# Designing a minibinder against NT5C

The target is 5' nucleotidase, deoxy (pyrimidine), type C protein (NT5C) from Prevotella ruminicola.

Target sequence: MGKKEFNMDRYLFLDFDGVLNTGKYAKQMAQEGIDPFDEFGAMFDPEAIANLEHIVEQTECKIILSTTWRNEGIMRMRELWKGRSLPGEIFSMTPILLSTSFQDAMNGEMMGMPLREAKALEINAWLYQNAGKDYRYVILDDEDYFFPKQQEHLVLTDEKEGLAEQKAQKAIWILNS

Starting binder: MKSEAERIHIELLIFAIVEWLDYFVVKNKFSDEKREKYREALKKLEAAKDGTEEVVEEIVKEFFRSIK

Modelled complex:
Amino acid sequence: MGKKEFNMDRYLFLDFDGVLNTGKYAKQMAQEGIDPFDEFGAMFDPEAIANLEHIVEQTECKIILSTTWRNEGIMRMRELWKGRSLPGEIFSMTPILLSTSFQDAMNGEMMGMPLREAKALEINAWLYQNAGKDYRYVILDDEDYFFPKQQEHLVLTDEKEGLAEQKAQKAIWILNS
Amino acid sequence: MKSEAERIHIELLIFAIVEWLDYFVVKNKFSDEKREKYREALKKLEAAKDGTEEVVEEIVKEFFRSIK
Repeated sequence: MGKKEFNMDRYLFLDFDGVLNTGKYAKQMAQEGIDPFDEFGAMFDPEAIANLEHIVEQTECKIILSTTWRNEGIMRMRELWKGRSLPGEIFSMTPILLSTSFQDAMNGEMMGMPLREAKALEINAWLYQNAGKDYRYVILDDEDYFFPKQQEHLVLTDEKEGLAEQKAQKAIWILNS
Repeated sequence: MKSEAERIHIELLIFAIVEWLDYFVVKNKFSDEKREKYREALKKLEAAKDGTEEVVEEIVKEFFRSIK
């Protein structure tokens, strides 16, 4: 394991829905009569959070938010991280390039050909603006609307299970290989 | 006169749209005729870097109308 001589940046593009909040934990909370929301929104699955912590510990990755929750702004996202004692730090967010109203206007003209790749575009825009020559990245998302060149970076979760241990190991492998 | 932030936003928006349209054209196996319409739209998008989001939106709408 030795010292990492690498000043190589490792980016984790992080979605929340179906990654950190999960169908299985929502069912568990319902069965136990637990309020599934706090002031920030849907509660995150403790197993997914433990696995996120493990990724951060094993890779020293920089967390870049790709979730639609980020529409509330980076200050609100940092309040979420602190308020729920979440692992690591929010380094950045992908740019919000395709507003809901813009997408609605475009979809009206594109009948039968909806734009679904907003996250894919915004991740590439972030990398274009911010990444240096030597970096690695992973995408954690439960929906696969990513470009062919992004596929080797995608760890696709099952929305019921979210960021399970096996998915975290794959993310670590991508970031460290 | 636009702020630097607004200019950067428009540049990133055009970058993202062109990347998406490239993907879309390949995925849907556009005919030579439709590919020519796409090339025309690309020229307009390149020229729109000093424009507004509304100009970019209209270029994309015009493109999709042209390939219907």

All structures and binding effects here are computed predictions, not measurements.

## F64I

Problem: What would you expect F64I to do to binding?

Solution: Probably nothing, the prediction says, so the starting design remains the baseline. In the binder's third helix, Ile64 keeps phenylalanine's contact with the target's Met110 and adds Glu109. An aromatic ring seems unnecessary here.

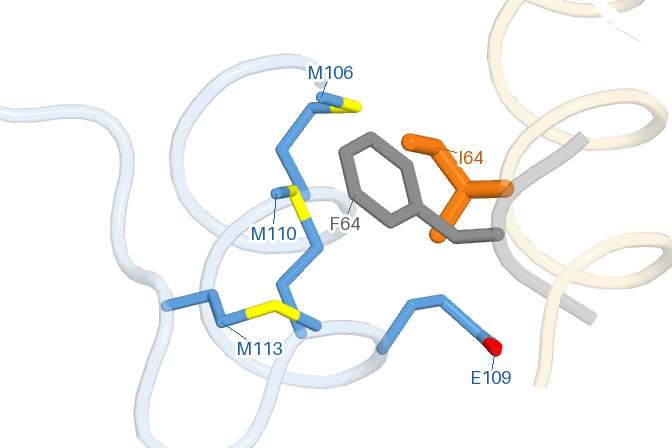
F64I near the target's Glu109 and Met110, with the old side chain gray, the new one orange and target residues blue. These views use one predicted model apiece and draw its polar contacts as dashes; some don't hold up in repeat predictions, and the text doesn't count them.

## E19Y

Problem: Is E19Y worth synthesizing if the goal is tighter predicted binding?

Solution: No, it is predicted to bind far worse. Glu19, in the first helix, hydrogen-bonds to the target's Asn124 and touches Phe147. Tyrosine may be too bulky for this polar contact, but the candidate yields no reliable complex to inspect.

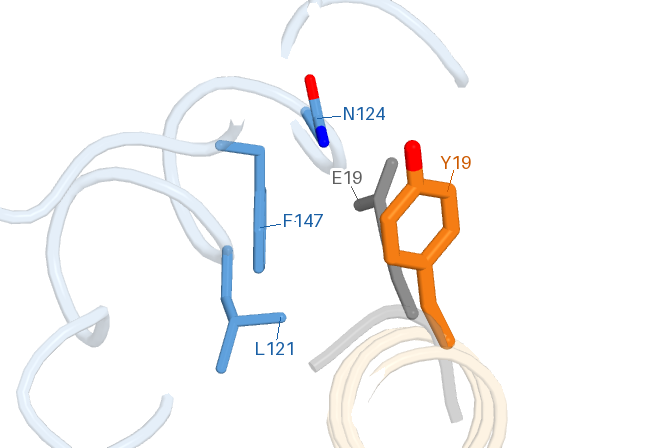
E19Y with the target's Asn124 and Phe147.

## H9F

Problem: How does H9F affect recognition of the target?

Solution: Predicted recognition is essentially unchanged, and the baseline stays. Either ring rests against the target's loop residue Leu97, so extra hydrophobicity apparently adds little.

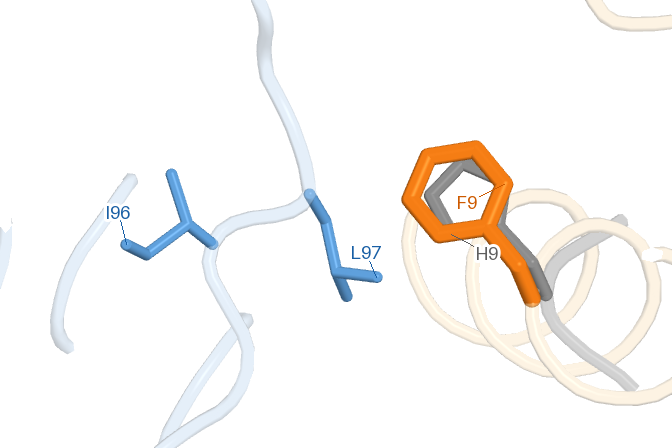
H9F beside the target's Ile96 and Leu97.

## F15Y

Problem: Is F15Y expected to bind at least as well as the baseline?

Solution: Yes, it matches the baseline in prediction, without replacing it. Tyr15 keeps phenylalanine's contacts with the target's helical Ala125 and Tyr128, though not Asn124. The added hydroxyl seems tolerated.

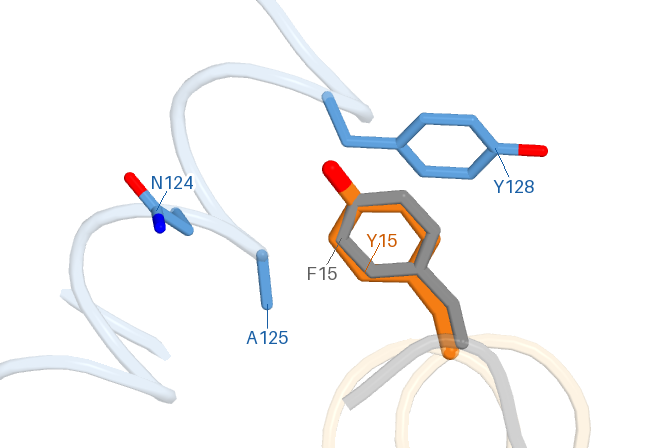
F15Y with the target's Asn124, Ala125 and Tyr128.

## F15L and A16Y

Problem: Should you prioritize F15L with A16Y?

Solution: No, predicted binding falls steeply, and no dependable complex emerges. Leucine removes the ring lying against the target's Tyr128, while tyrosine may crowd the target's Leu121, which Ala16 already touches. Either could be responsible.

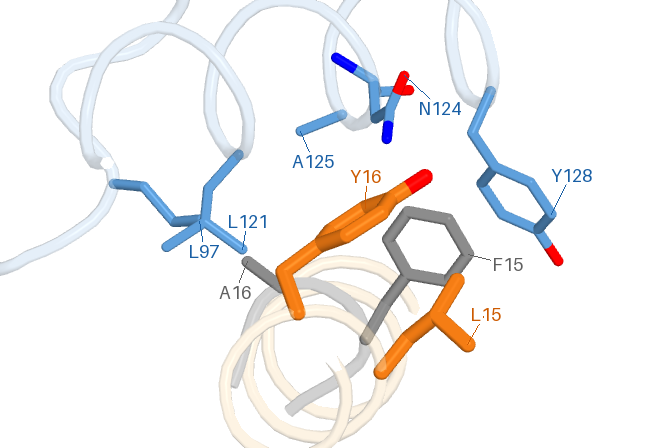
F15L and A16Y near the target's Leu121 and Tyr128.

## V26E and E57A

Problem: What might V26E and E57A together do to predicted binding strength?

Solution: They are predicted to increase it, and this candidate becomes the baseline. Position 26 makes no lasting target contact either way. In the third helix, Ala57 keeps glutamate's contact with the target's Phe102 and adds Ala105 and Met106; removing a charge may suit this nonpolar patch. The binder's Trp20 also shifts from the target's Leu115 and Glu117 toward Met113 and Pro114. Neither mutation is tested alone.

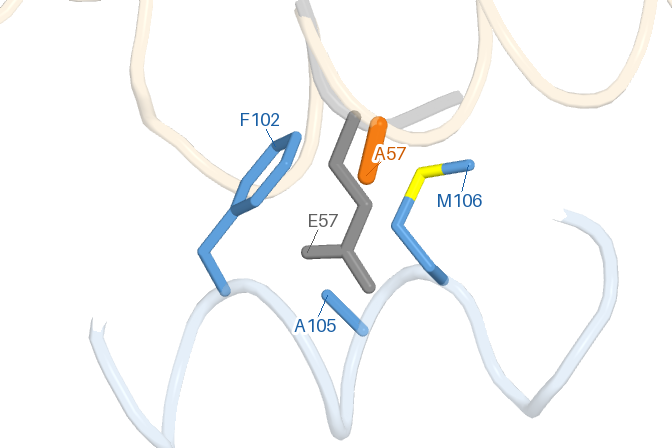
E57A with the target's Phe102, Ala105 and Met106.

## I8K and A16G

Problem: Is a candidate with I8K and A16G worth making for tighter predicted binding?

Solution: Probably not; predicted binding holds level, and the baseline stands. Lys8, like isoleucine, only grazes the target's Gln129. Gly16 gives up alanine's faint contact with the target's Leu97 but still brushes Leu121. The binder's Trp20 regains its hydrogen bond to the target's Glu117, while Leu12 loses the target's Tyr128.

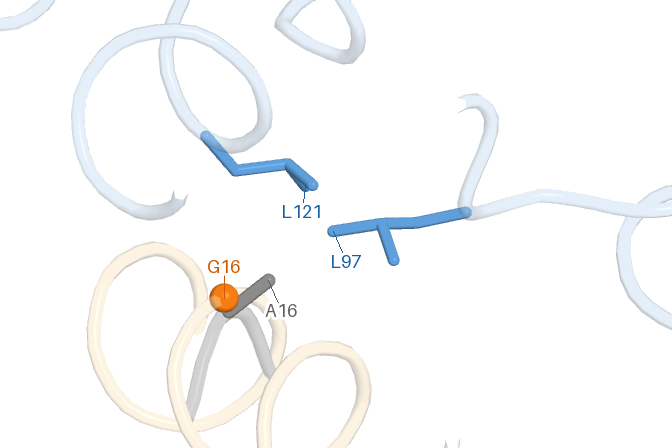
A16G near the target's Leu97 and Leu121.

## F64E and R65M

Problem: How do F64E and R65M affect recognition?

Solution: Recognition is predicted to suffer, so both are dropped. Glu64 hydrogen-bonds to the backbone of the target's Met111 but loses phenylalanine's contact with Met110. Met65 cannot form arginine's salt bridge with the target's Glu109. One new hydrogen bond apparently does not repay these losses.

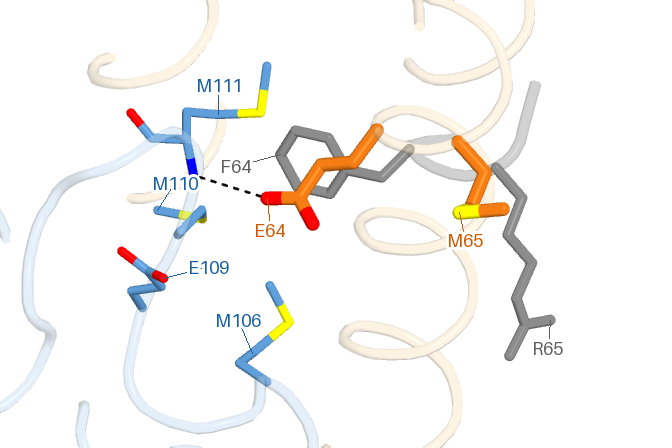
F64E and R65M with the target's Glu109, Met110 and Met111.

## A16G

Problem: Does A16G alone clear the bar set by the baseline?

Solution: Yes, it is predicted to surpass it, and becomes the new baseline. Gly16 just brushes the target's Leu121, and the binder's Trp20 returns to the target's Leu115 and Glu117, hydrogen bond included. Glycine usually destabilizes helices, but losing the methyl group may let this one sit better. This time Leu12 keeps the target's Tyr128, and the comparison suggests I8K cancels the benefit.

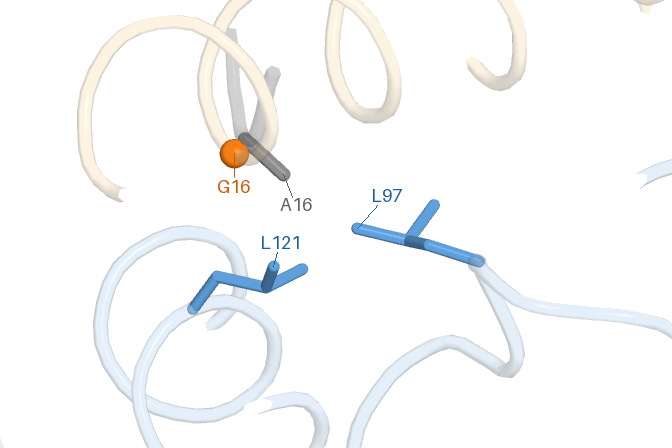
A16G beside the target's Leu97 and Leu121.

## L13Y and F15G

Problem: Do L13Y and F15G together deserve priority?

Solution: No, predicted binding drops sharply, with no trustworthy placement of the binder. Leu13 lies against the target's Leu97 and Phe102, where tyrosine may not fit. Gly15 removes the whole side chain that covers the target's Asn124, Ala125 and Tyr128. Their effects cannot be separated.

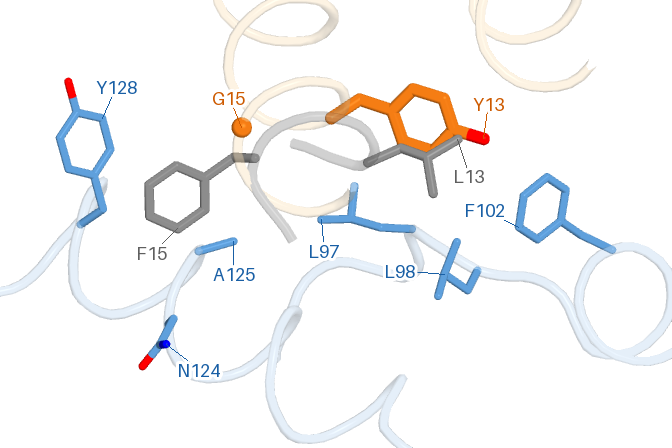
L13Y and F15G with the target's Leu97, Phe102 and Tyr128.

## E11Y and R65E

Problem: What would you expect from E11Y with R65E?

Solution: Binding is predicted to be much weaker. Tyr11 preserves glutamate's hydrogen bond to the target's Tyr128 and packs against it, though the binder's Leu12 loses that ring. Glu65 trades the salt bridge with the target's Glu109 for a contact with Met110. Charge repulsion is a plausible cause, but Tyr11 may contribute.

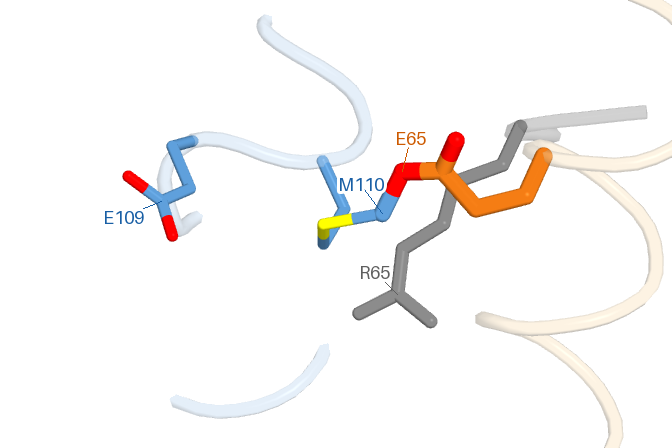
R65E with the target's Glu109 and Met110.

## I8R

Problem: Would I8R be worth synthesizing?

Solution: No, it is predicted to bind worse. Arg8 makes fuller contact with the target's Gln129 than isoleucine does, so the contacts do not explain the decline. Together with I8K, this suggests that a long, positive side chain is unhelpful here.

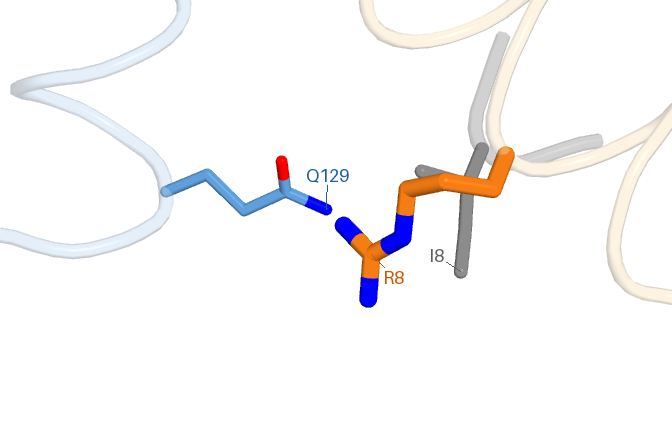
I8R beside the target's Gln129.

## I17L

Problem: What does I17L do to recognition?

Solution: It looks essentially the same in prediction, leaving the baseline in place. Both isomers rest on the target's Phe102, which suggests that nonpolar bulk matters more than branching.

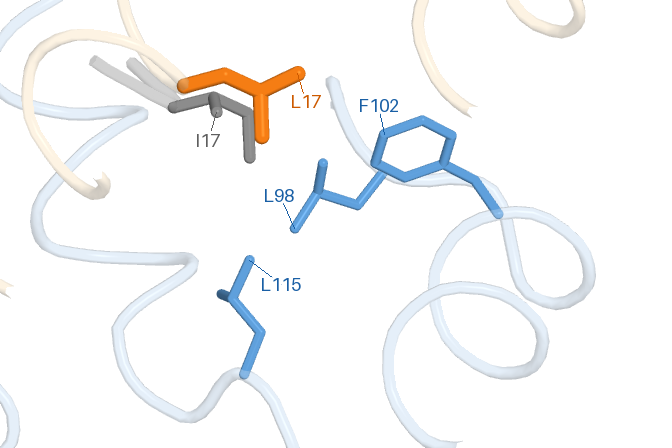
I17L with the target's Leu98, Phe102 and Leu115.

## F15L

Problem: Is F15L alone at least as good as the baseline?

Solution: No, its predicted binding falls short. Leu15 keeps the target's Tyr128 but loses Asn124 and Ala125, and the binder's Glu11 loses its hydrogen bond to Tyr128. Since tyrosine is tolerated at position 15, a broad aromatic ring seems to fit best.

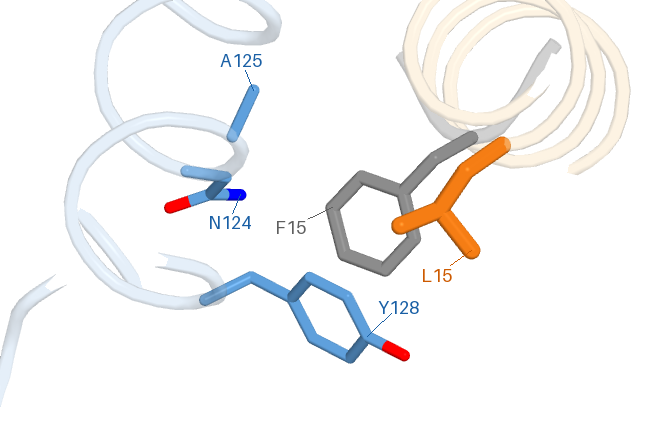
F15L with the target's Asn124, Ala125 and Tyr128.

## H9Y and Y23N

Problem: Should H9Y with Y23N move up your list?

Solution: No, predicted binding falls. Tyr9 adds hydrogen bonds to the target's Ser99 and Leu97 backbone. Asn23, however, keeps only the target's Phe147, losing tyrosine's contacts with Glu117 and Pro148, and the binder's Phe24 leaves the target's Met113. Lost packing may outweigh the new bonds, though neither mutation is isolated.

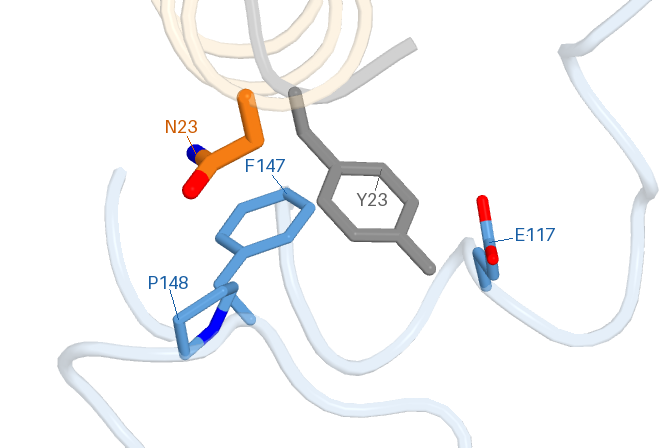
Y23N with the target's Glu117, Phe147 and Pro148.

## G16M

Problem: How might G16M change predicted binding strength?

Solution: It is expected to reduce it greatly. Met16 reaches the target's Leu97, Leu98 and Leu121, far more than glycine does. Yet the binder's His9 loses Leu97, and Trp20 loses the target's Leu115 and its Glu117 hydrogen bond. The bulk seems to displace neighboring residues, consistent with glycine outperforming alanine.

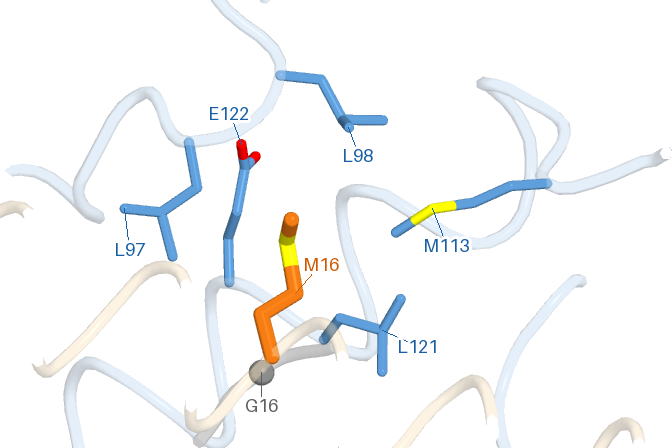
G16M among the target's Leu97, Leu98 and Leu121.

## L12A and R65Q

Problem: For tighter predicted binding, is L12A with R65Q worth making?

Solution: No, it is predicted to bind far worse. Leu12 nestles among the target's Pro95, Leu97, Ala125, Tyr128 and Gln129; alanine loses Tyr128 and only skims the rest. Gln65 still touches the target's Glu109 but lacks the charge for a salt bridge. Both losses could matter.

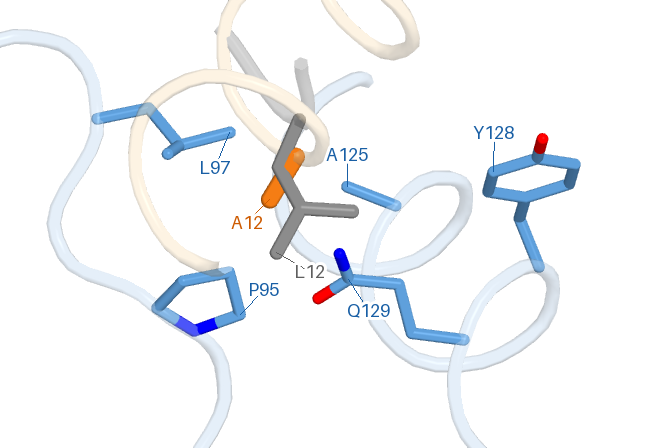
L12A with the target's Pro95, Leu97, Ala125, Tyr128 and Gln129.

## W20Y and Y23W

Problem: How do W20Y and Y23W affect recognition?

Solution: Predicted recognition suffers greatly. Tyr20 hydrogen-bonds to the backbone of the target's Gly112 and touches Met113, but gives up tryptophan's contacts with Leu115, Glu117 and Leu121. Trp23 keeps the target's Phe147 and Pro148 while losing Glu117. These rings seem not to be interchangeable, although either swap could dominate.

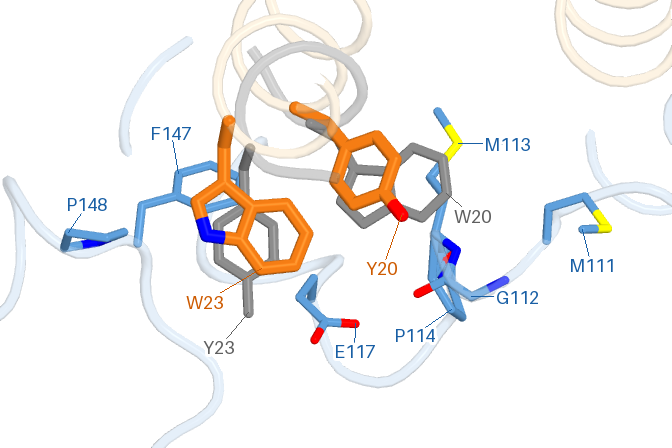
W20Y and Y23W with the target's Gly112, Met113, Glu117 and Phe147.

## The final design

The best design carries A16G, V26E and E57A. It is predicted to bind far better than the starting design, with a confidently modelled interface.

Final binder: MKSEAERIHIELLIFGIVEWLDYFVEKNKFSDEKREKYREALKKLEAAKDGTEEVVAEIVKEFFRSIK

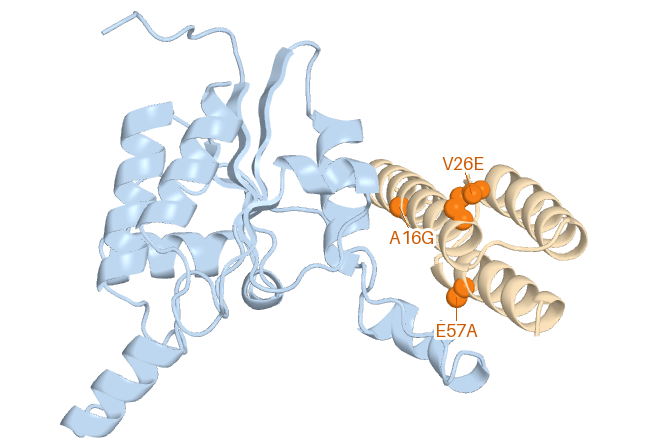
The final complex, with the target pale blue, the binder pale orange and side chains that differ from the start as orange spheres.

## What this target wants

The predictions favor a largely nonpolar face on the binder's first helix. Leu12 and Leu13 cover the target's Leu97, an aromatic residue at 15 lies against Ala125 and Tyr128, and isoleucine or leucine at 17 meets Phe102. Glycine is preferred at 16. Trp20 and Tyr23 engage the target's Glu117 and Phe147, while Glu11 and Glu19 hydrogen-bond to its Tyr128 and Asn124.

On the third helix, they favor Ala57 beside the target's Phe102, a hydrophobic residue at 64 against Met110, and Arg65 paired with Glu109. The evidence for positions 11, 12, 13, 20, 23, 57 and 65 comes from paired mutations and is less certain.

The predictions argue against bulk at 16, tyrosine at 19, a positive charge at 8, smaller side chains at 12, 15 or 23, and trading established packing or the salt bridge for new hydrogen bonds.